The target is peptide chain release factor N(5)-glutamine methyltransferase from Mycoplasma.

Target sequence: MKYKNEFYTRNKNELIKESKDELARIENGEPLHKVLGYIEMTNLKINVEKDVLIPRYETEELVFLAKKYINKKSDVLDLCTGSGYIALALKKMTNANITASDISNEAIEQTKINAKINNLDIEVVKSDLFENIKKKFDVIVSNPPYIPEDNKLSDSVINHEPHLALFGGKDGNDIYKLIMKDVFKFLNKDGIIIFEISEDNVDYFRKNNFKIIKDINNKNRIALLSRK

Starting minibinder sequence: MDEEKLEKIKEFLKKYAEENGFKNVSVEMEVEEDEDAGTYIFDVRIRYIDEDGEEKEEELEDIEVDEDDKLEFVLAEFKVAFRRKLYEQ

Here is the predicted structure of the unmutated complex.
Amino acid sequence: MKYKNEFYTRNKNELIKESKDELARIENGEPLHKVLGYIEMTNLKINVEKDVLIPRYETEELVFLAKKYINKKSDVLDLCTGSGYIALALKKMTNANITASDISNEAIEQTKINAKINNLDIEVVKSDLFENIKKKFDVIVSNPPYIPEDNKLSDSVINHEPHLALFGGKDGNDIYKLIMKDVFKFLNKDGIIIFEISEDNVDYFRKNNFKIIKDINNKNRIALLSRK
Amino acid sequence: MDEEKLEKIKEFLKKYAEENGFKNVSVEMEVEEDEDAGTYIFDVRIRYIDEDGEEKEEELEDIEVDEDDKLEFVLAEFKVAFRRKLYEQ
């Protein structure tokens, strides 16, 4: 199992000392990074002990793409922030004015914890999408729930990660459509919206004139659209 | 890009592969400058022997790096690309 191998590599001494209990949790299907309580990504330590999605490694590619459109004077929103990973990574790399938002109290609390852990200063706002957002941004980045509800997921994911953070409606596009309904009201002139997407929902973005960008494994991964 | 920075990238990727239990790691890099964009474009080939004793090769194609990026972020970008080839599709 790939996660078991990475776990041993990164936590060798601690794993050996506590491994019976931790291995039992993993063998019962608990995700490795929930067992550890954190994941390390782009030189950040991201605590995931709260009821939030464990950030995925493909989201690191979204961060490096978004960074190219951001400088220290930019106003940036991480919409549906979850653990705060995207916001904190962009803050570290760009020192821009970062806001992270989510509807979930668990996500807001986790993001504030992660900001403290990494010694990074960002604004954290509880908001149902844009309802409590009171300013415009140069860049909006989002990895909203996009998994179609009839997709088969591993028992580890289904049983141990919040369904609100995973599922995006029947075809996986419900949250994207809600964001797009209002997003241009919250973008400055020439501002951009950047989404993480999947092969399951790419057609929606093509029909709506997004630029589609593939990841290192040649999978459709990122959709980008500028406000004119 | 200077040769010292290139060697740091190669050594970082080799160290990362060795930390994952791989042996006989070699890293080859081709670098082209895009002067109009102010970036460097990398193609990287990483050869190693995996934990099962099988010879493997991973290709990281078209890695674009801004010429004024801090080395810390450059290294992170290569690690991200390599990890996606090794563990995620």

Nothing here is measured in an experiment: structures and binding effects alike are computational predictions.

## Round 1: F73N+A81L

Against the starting design, F73N+A81L is predicted to bind more strongly. Both mutations lie in the binder's second helix. Phe73 rests against target Lys92 and Met93, whereas Asn73 meets Lys67 and Met93 and hydrogen-bonds to the latter's backbone. Binder Ala81 only grazes target Ile216, while the longer leucine packs against it and Glu61. Either gain could outweigh the lost salt bridge from binder Glu64 to target Lys68. This variant becomes the parent, the design to which new mutations are applied.

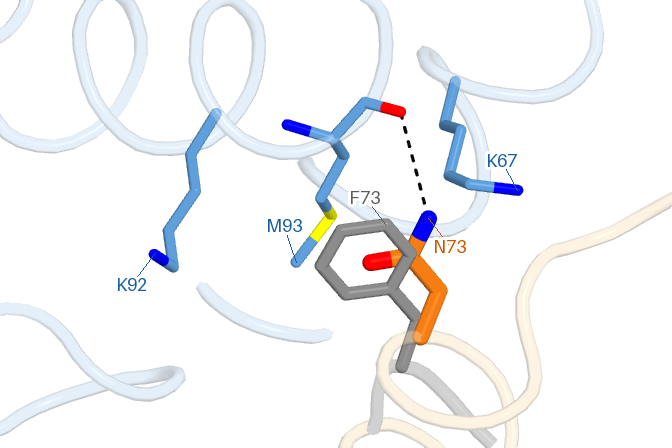
F73N near target Lys67, Lys92 and Met93, with the old side chain gray, the new one orange and target residues blue. Only one of the repeated predictions is pictured each time, with dashes for its possible hydrogen bonds; the description keeps to bonds found in a majority of the models.

## Round 2: L60D+I63L+R84H+Q89Y

Should the binder carry L60D+I63L+R84H+Q89Y, its predicted affinity falls sharply. Arg84, in the second helix, forms salt bridges with target Glu61 and Asp215. Histidine, shorter and mostly neutral, makes hydrogen bonds but neither bridge. In the third strand, Asp60 sets a charge against hydrophobic target Ile216, and Leu63 loses a faint contact there. These costs plausibly exceed any benefit from Tyr89 reaching target Tyr57 and Glu58. The parent stays.

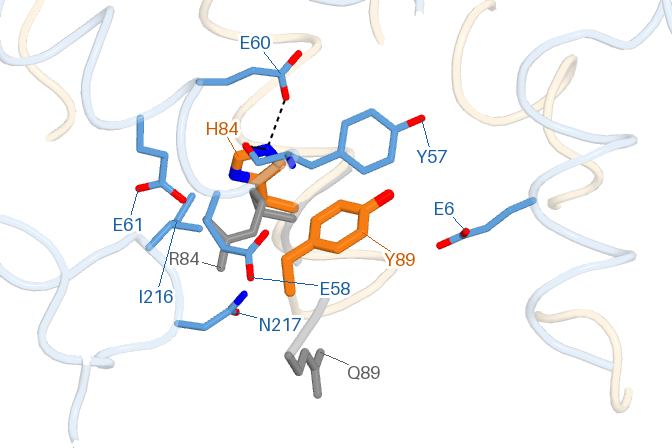
R84H and Q89Y, with target residues including Tyr57, Glu58, Glu60 and Glu61.

## Round 3: R83I+E88V

Applied to the parent, R83I+E88V strongly disfavors predicted binding and is dropped. Binder Arg83, in the second helix, lies against target Tyr57 and pairs with Glu60. Loop residue Glu88 also touches target Tyr57 and sits near the like-charged Glu58. Losing the salt bridge may cost more than easing that repulsion gains, but the variant cannot be placed reliably on the target, so its contacts are unknown.

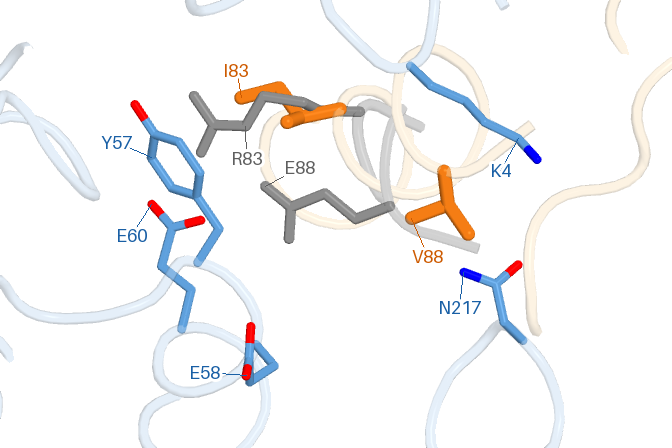
R83I+E88V laid onto the parent's pose, near target Tyr57, Glu58, Glu60 and Asn217.

## Round 4: V80N+L81R

Compared with the parent, V80N+L81R is modelled as far weaker and is discarded. On the second helix, Val80 covers target Glu60 and Phe64, and Leu81 covers target Glu61 and Ile216. No dependable bound arrangement emerges. An amide and a charge are probably poor partners for the hydrophobic Phe64 and Ile216, since burying polar groups strips them of water.

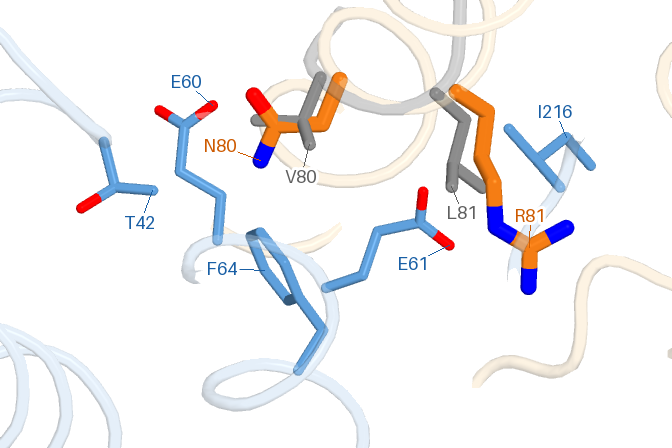
V80N+L81R laid onto the parent's pose, near target Glu60, Glu61, Phe64 and Ile216.

## Round 5: V80W+R84K

With V80W+R84K, affinity is expected to drop steeply, and the binding geometry becomes uncertain. Tryptophan may be too bulky for valine's place beside target Phe64. Lysine keeps the charge of binder Arg84 but lacks its broad guanidinium group, which suits bridging two carboxylates. Either mutation could be responsible, and neither is kept.

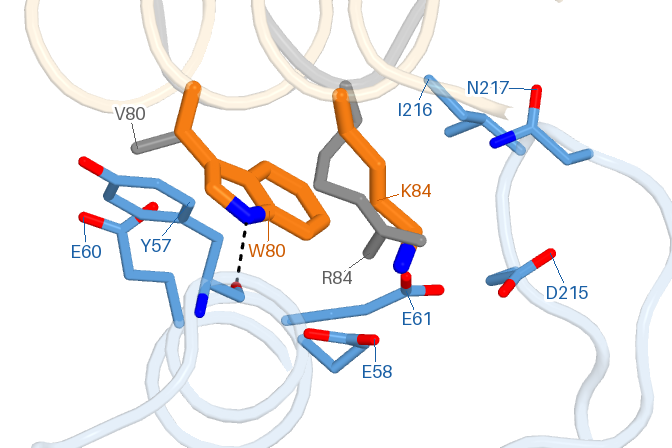
V80W+R84K, with target residues including Glu60, Glu61 and Asp215.

## Round 6: E77Q+V80K

In the parent, E77Q+V80K heavily disfavors modelled binding and is set aside. Binder Glu77 and Val80, a helical turn apart, both lean on target Phe64. Glutamine preserves glutamate's shape, whereas lysine replaces a compact hydrophobic group with a long, charged one. V80K is thus the likelier cause, though there is no trustworthy complex to inspect.

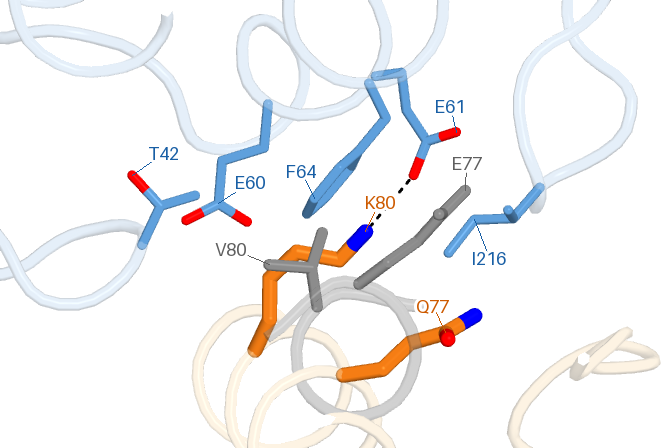
E77Q+V80K, with target residues including Thr42, Glu60 and Phe64.

## Round 7: D52V+R84E

Versus the parent, D52V+R84E gives much weaker computed binding, with no convincing placement. Valine cannot keep the salt bridge from binder loop residue Asp52 to target Lys2. R84E reverses a charge facing target Glu58, Glu61 and Asp215, probably turning attraction into repulsion. The parent is unchanged.

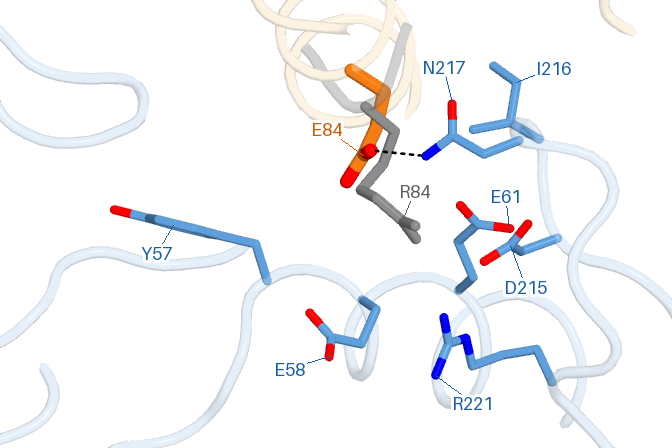
R84E, with target residues including Glu58, Glu61, Asp215 and Arg221.

## Round 8: E61D+E77Q

Should the binder carry E61D+E77Q, its predicted affinity holds about steady, so the parent remains. Binder position 61, in the third strand, goes from no lasting contact to brushing target Ile216. Gln77 lies against target Phe64 just as glutamate does, and the salt bridge from binder Glu64 to target Lys68 returns. Position 77 apparently needs no charge, which further implicates V80K in round 6.

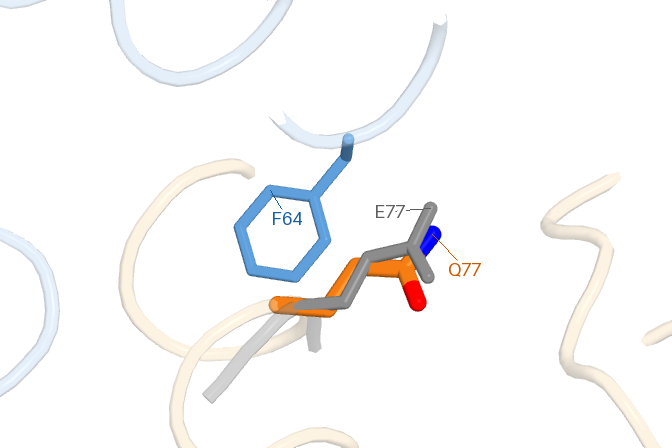
E77Q beside target Phe64.

## Round 9: N20L+A76L

Applied to the parent, N20L+A76L favors predicted binding. Ala76, in the second helix, scarcely reaches target Asn43 and Phe64, while leucine settles against both and Thr42. Position 20, in the first helix, only skims the target before and after. The added packing at 76 is therefore the likelier benefit, offsetting a lost salt bridge between binder Glu72 and target Lys92. Both mutations enter the parent.

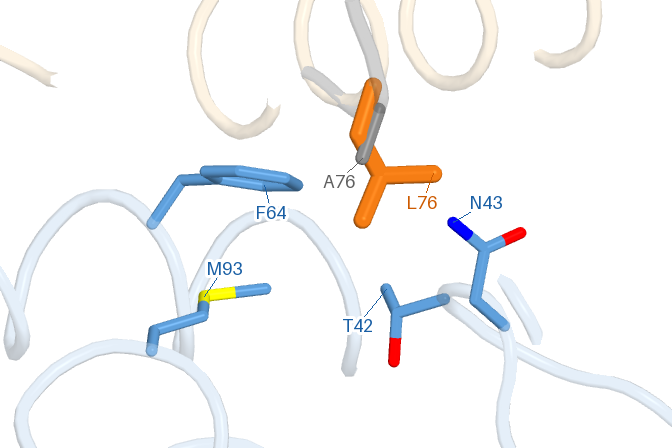
A76L among target Thr42, Asn43, Phe64 and Met93.

## Round 10: L20Y+K85T

Relative to the parent, L20Y+K85T is predicted to bind more weakly and is dropped. Tyr20 exchanges a light touch on target Thr9 for contact with Asn13 and a hydrogen bond to the Lys12 backbone. In the second helix, Thr85 retains lysine's contact with target Ile216. The binder shifts position, but the contacts do not explain the decline.

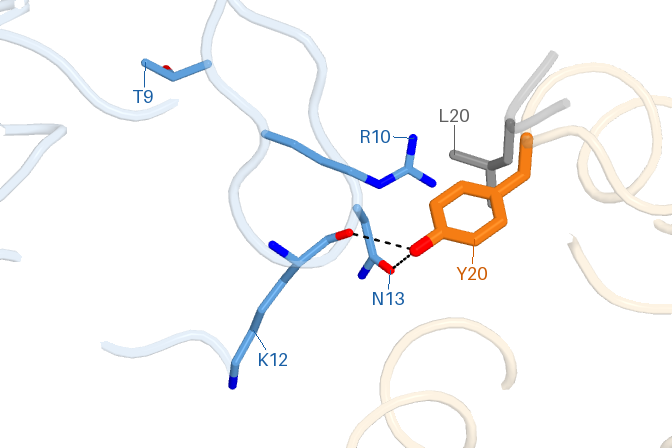
L20Y near target Thr9, Arg10, Lys12 and Asn13.

## Round 11: L60V+I63L+D69P+K85R

If the binder takes on L60V+I63L+D69P+K85R, its computed affinity plunges, and no reliable complex is found. In the parent, strand residues Leu60 and Ile63 and helix residue Lys85 gather around target Ile216, while loop residue Asp69 pairs with target Lys67. Proline removes that charge and constrains the backbone, but reshaping the surface facing Ile216 could matter too. None of the four is kept.

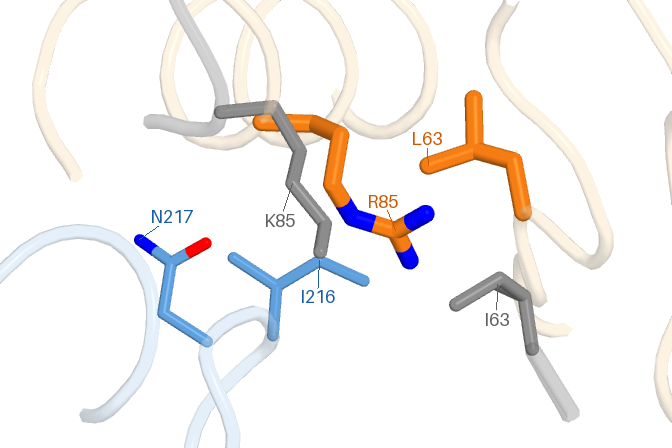
K85R and I63L near target Ile216 and Asn217.

## Round 12: D2A+D66L+E67I+Q89L

Introduced into the parent, D2A+D66L+E67I+Q89L favors modelled binding. Two marginal contacts made by polar residues give way to packing: Leu66, in the third strand, lies against target Lys68, and the terminal Leu89 meets target Tyr57. Lysine's hydrocarbon stem and tyrosine's ring both suit leucine. Binder positions 2 and 67 have no persistent target contact, so the leucines probably matter most, although the binder also shifts. This is the new parent.

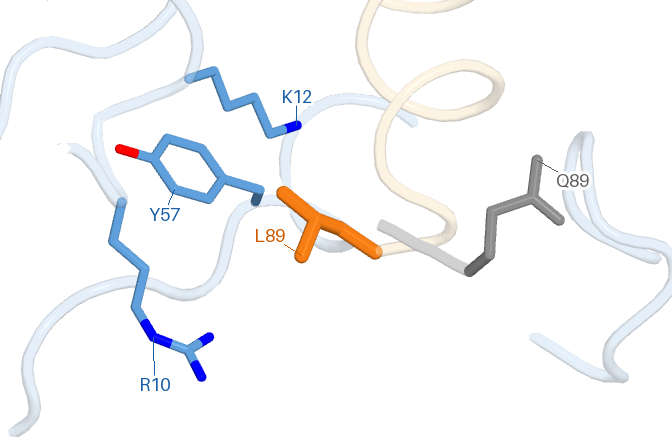
Q89L, with the old binder laid onto the new pose, near target Arg10, Lys12 and Tyr57.

## Round 13: L66G+L89E

Against the parent, L66G+L89E gives weaker predicted binding. Gly66 no longer reaches target Lys68, Glu89 leaves target Tyr57, and binder Glu64 loses a backbone hydrogen bond to Lys68. This supports the value of the leucine pair without separating its members. Both leucines stay.

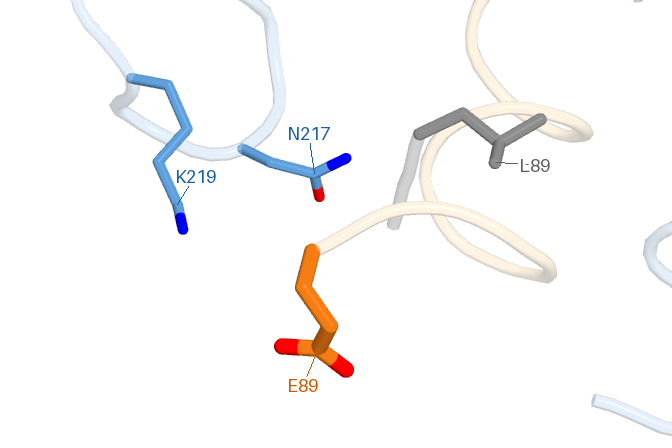
L89E, with the old binder laid onto the new pose, alongside target Asn217 and Lys219.

## Round 14: Y16F+V80T

Should the binder carry Y16F+V80T, its expected affinity falls, so the parent stands. Position 16, in the first helix, has no stable target contact either way. Thr80 still meets target Glu60 and Phe64 but swaps a methyl for a hydroxyl, which probably suits the aromatic ring less well. Binder Arg84 also loses its backbone hydrogen bond to target Asn217.

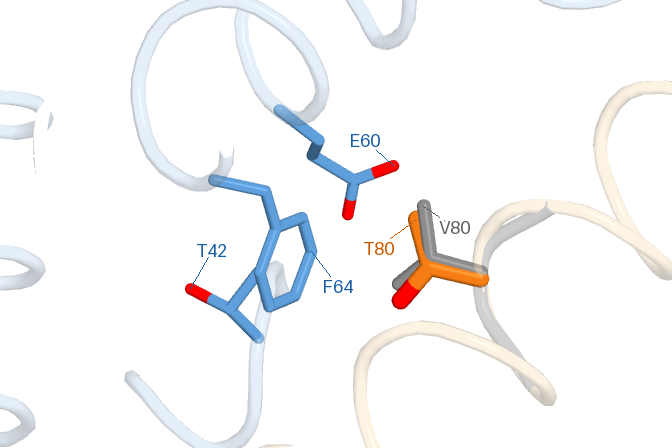
V80T beside target Thr42, Glu60 and Phe64.

## Round 15: L81F+L89K

Applied to the parent, L81F+L89K disfavors predicted binding and is not kept. Phe81 retains leucine's partners, target Glu61 and Ile216. Lys89 gives up target Tyr57 and merely brushes Asn217 and Lys219. As in round 13, lost packing at 89 is a plausible cause, though phenylalanine's bulk may contribute.

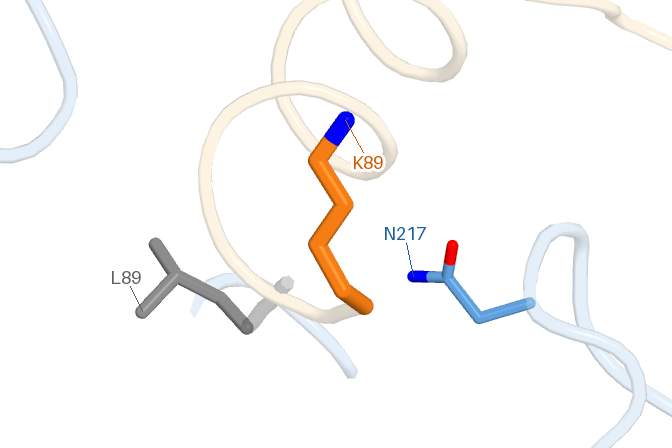
L89K, with the old binder laid onto the new pose, near target Asn217.

## What this target wants

The best design overall comes from round 12. It carries D2A+N20L+D66L+E67I+F73N+A76L+A81L+Q89L and is predicted to bind far better than the start, through a confidently modelled interface.

Final sequence: MAEEKLEKIKEFLKKYAEELGFKNVSVEMEVEEDEDAGTYIFDVRIRYIDEDGEEKEEELEDIEVLIDDKLENVLLEFKVLFRRKLYEL

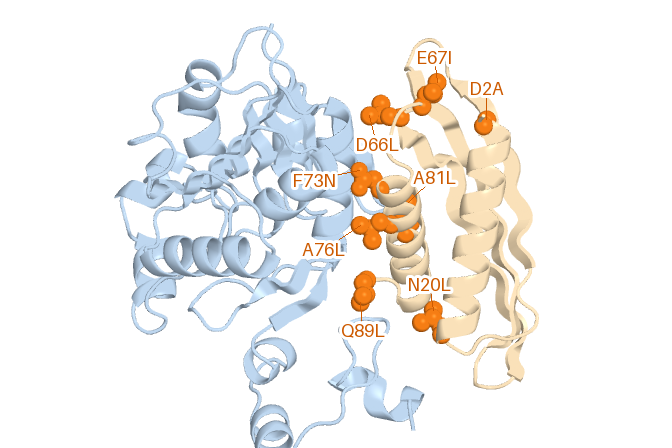
The whole final complex, with the target pale blue, the binder pale orange and side chains that differ from the start as orange spheres.

The predictions favor an interface built on the binder's second helix, with aliphatic Leu76, Val80 and Leu81 covering target Phe64 and Ile216. Beside them, arginines answer the target's acids: binder Arg83 pairs with target Glu60, and binder Arg84 with target Glu61 and Asp215. Binder Asn73 hydrogen-bonds to the target's Met93 backbone, and position 77 accepts glutamate or glutamine. Beyond the helix, the favored design places Leu66 on target Lys68, Leu89 on target Tyr57 and Asp69 opposite target Lys67.

The predictions argue against polar, charged or very bulky residues at binder position 80, against replacing either arginine, and against giving up the leucines at 66, 81 and 89. Because every round changes several residues together, each single-position preference remains an inference.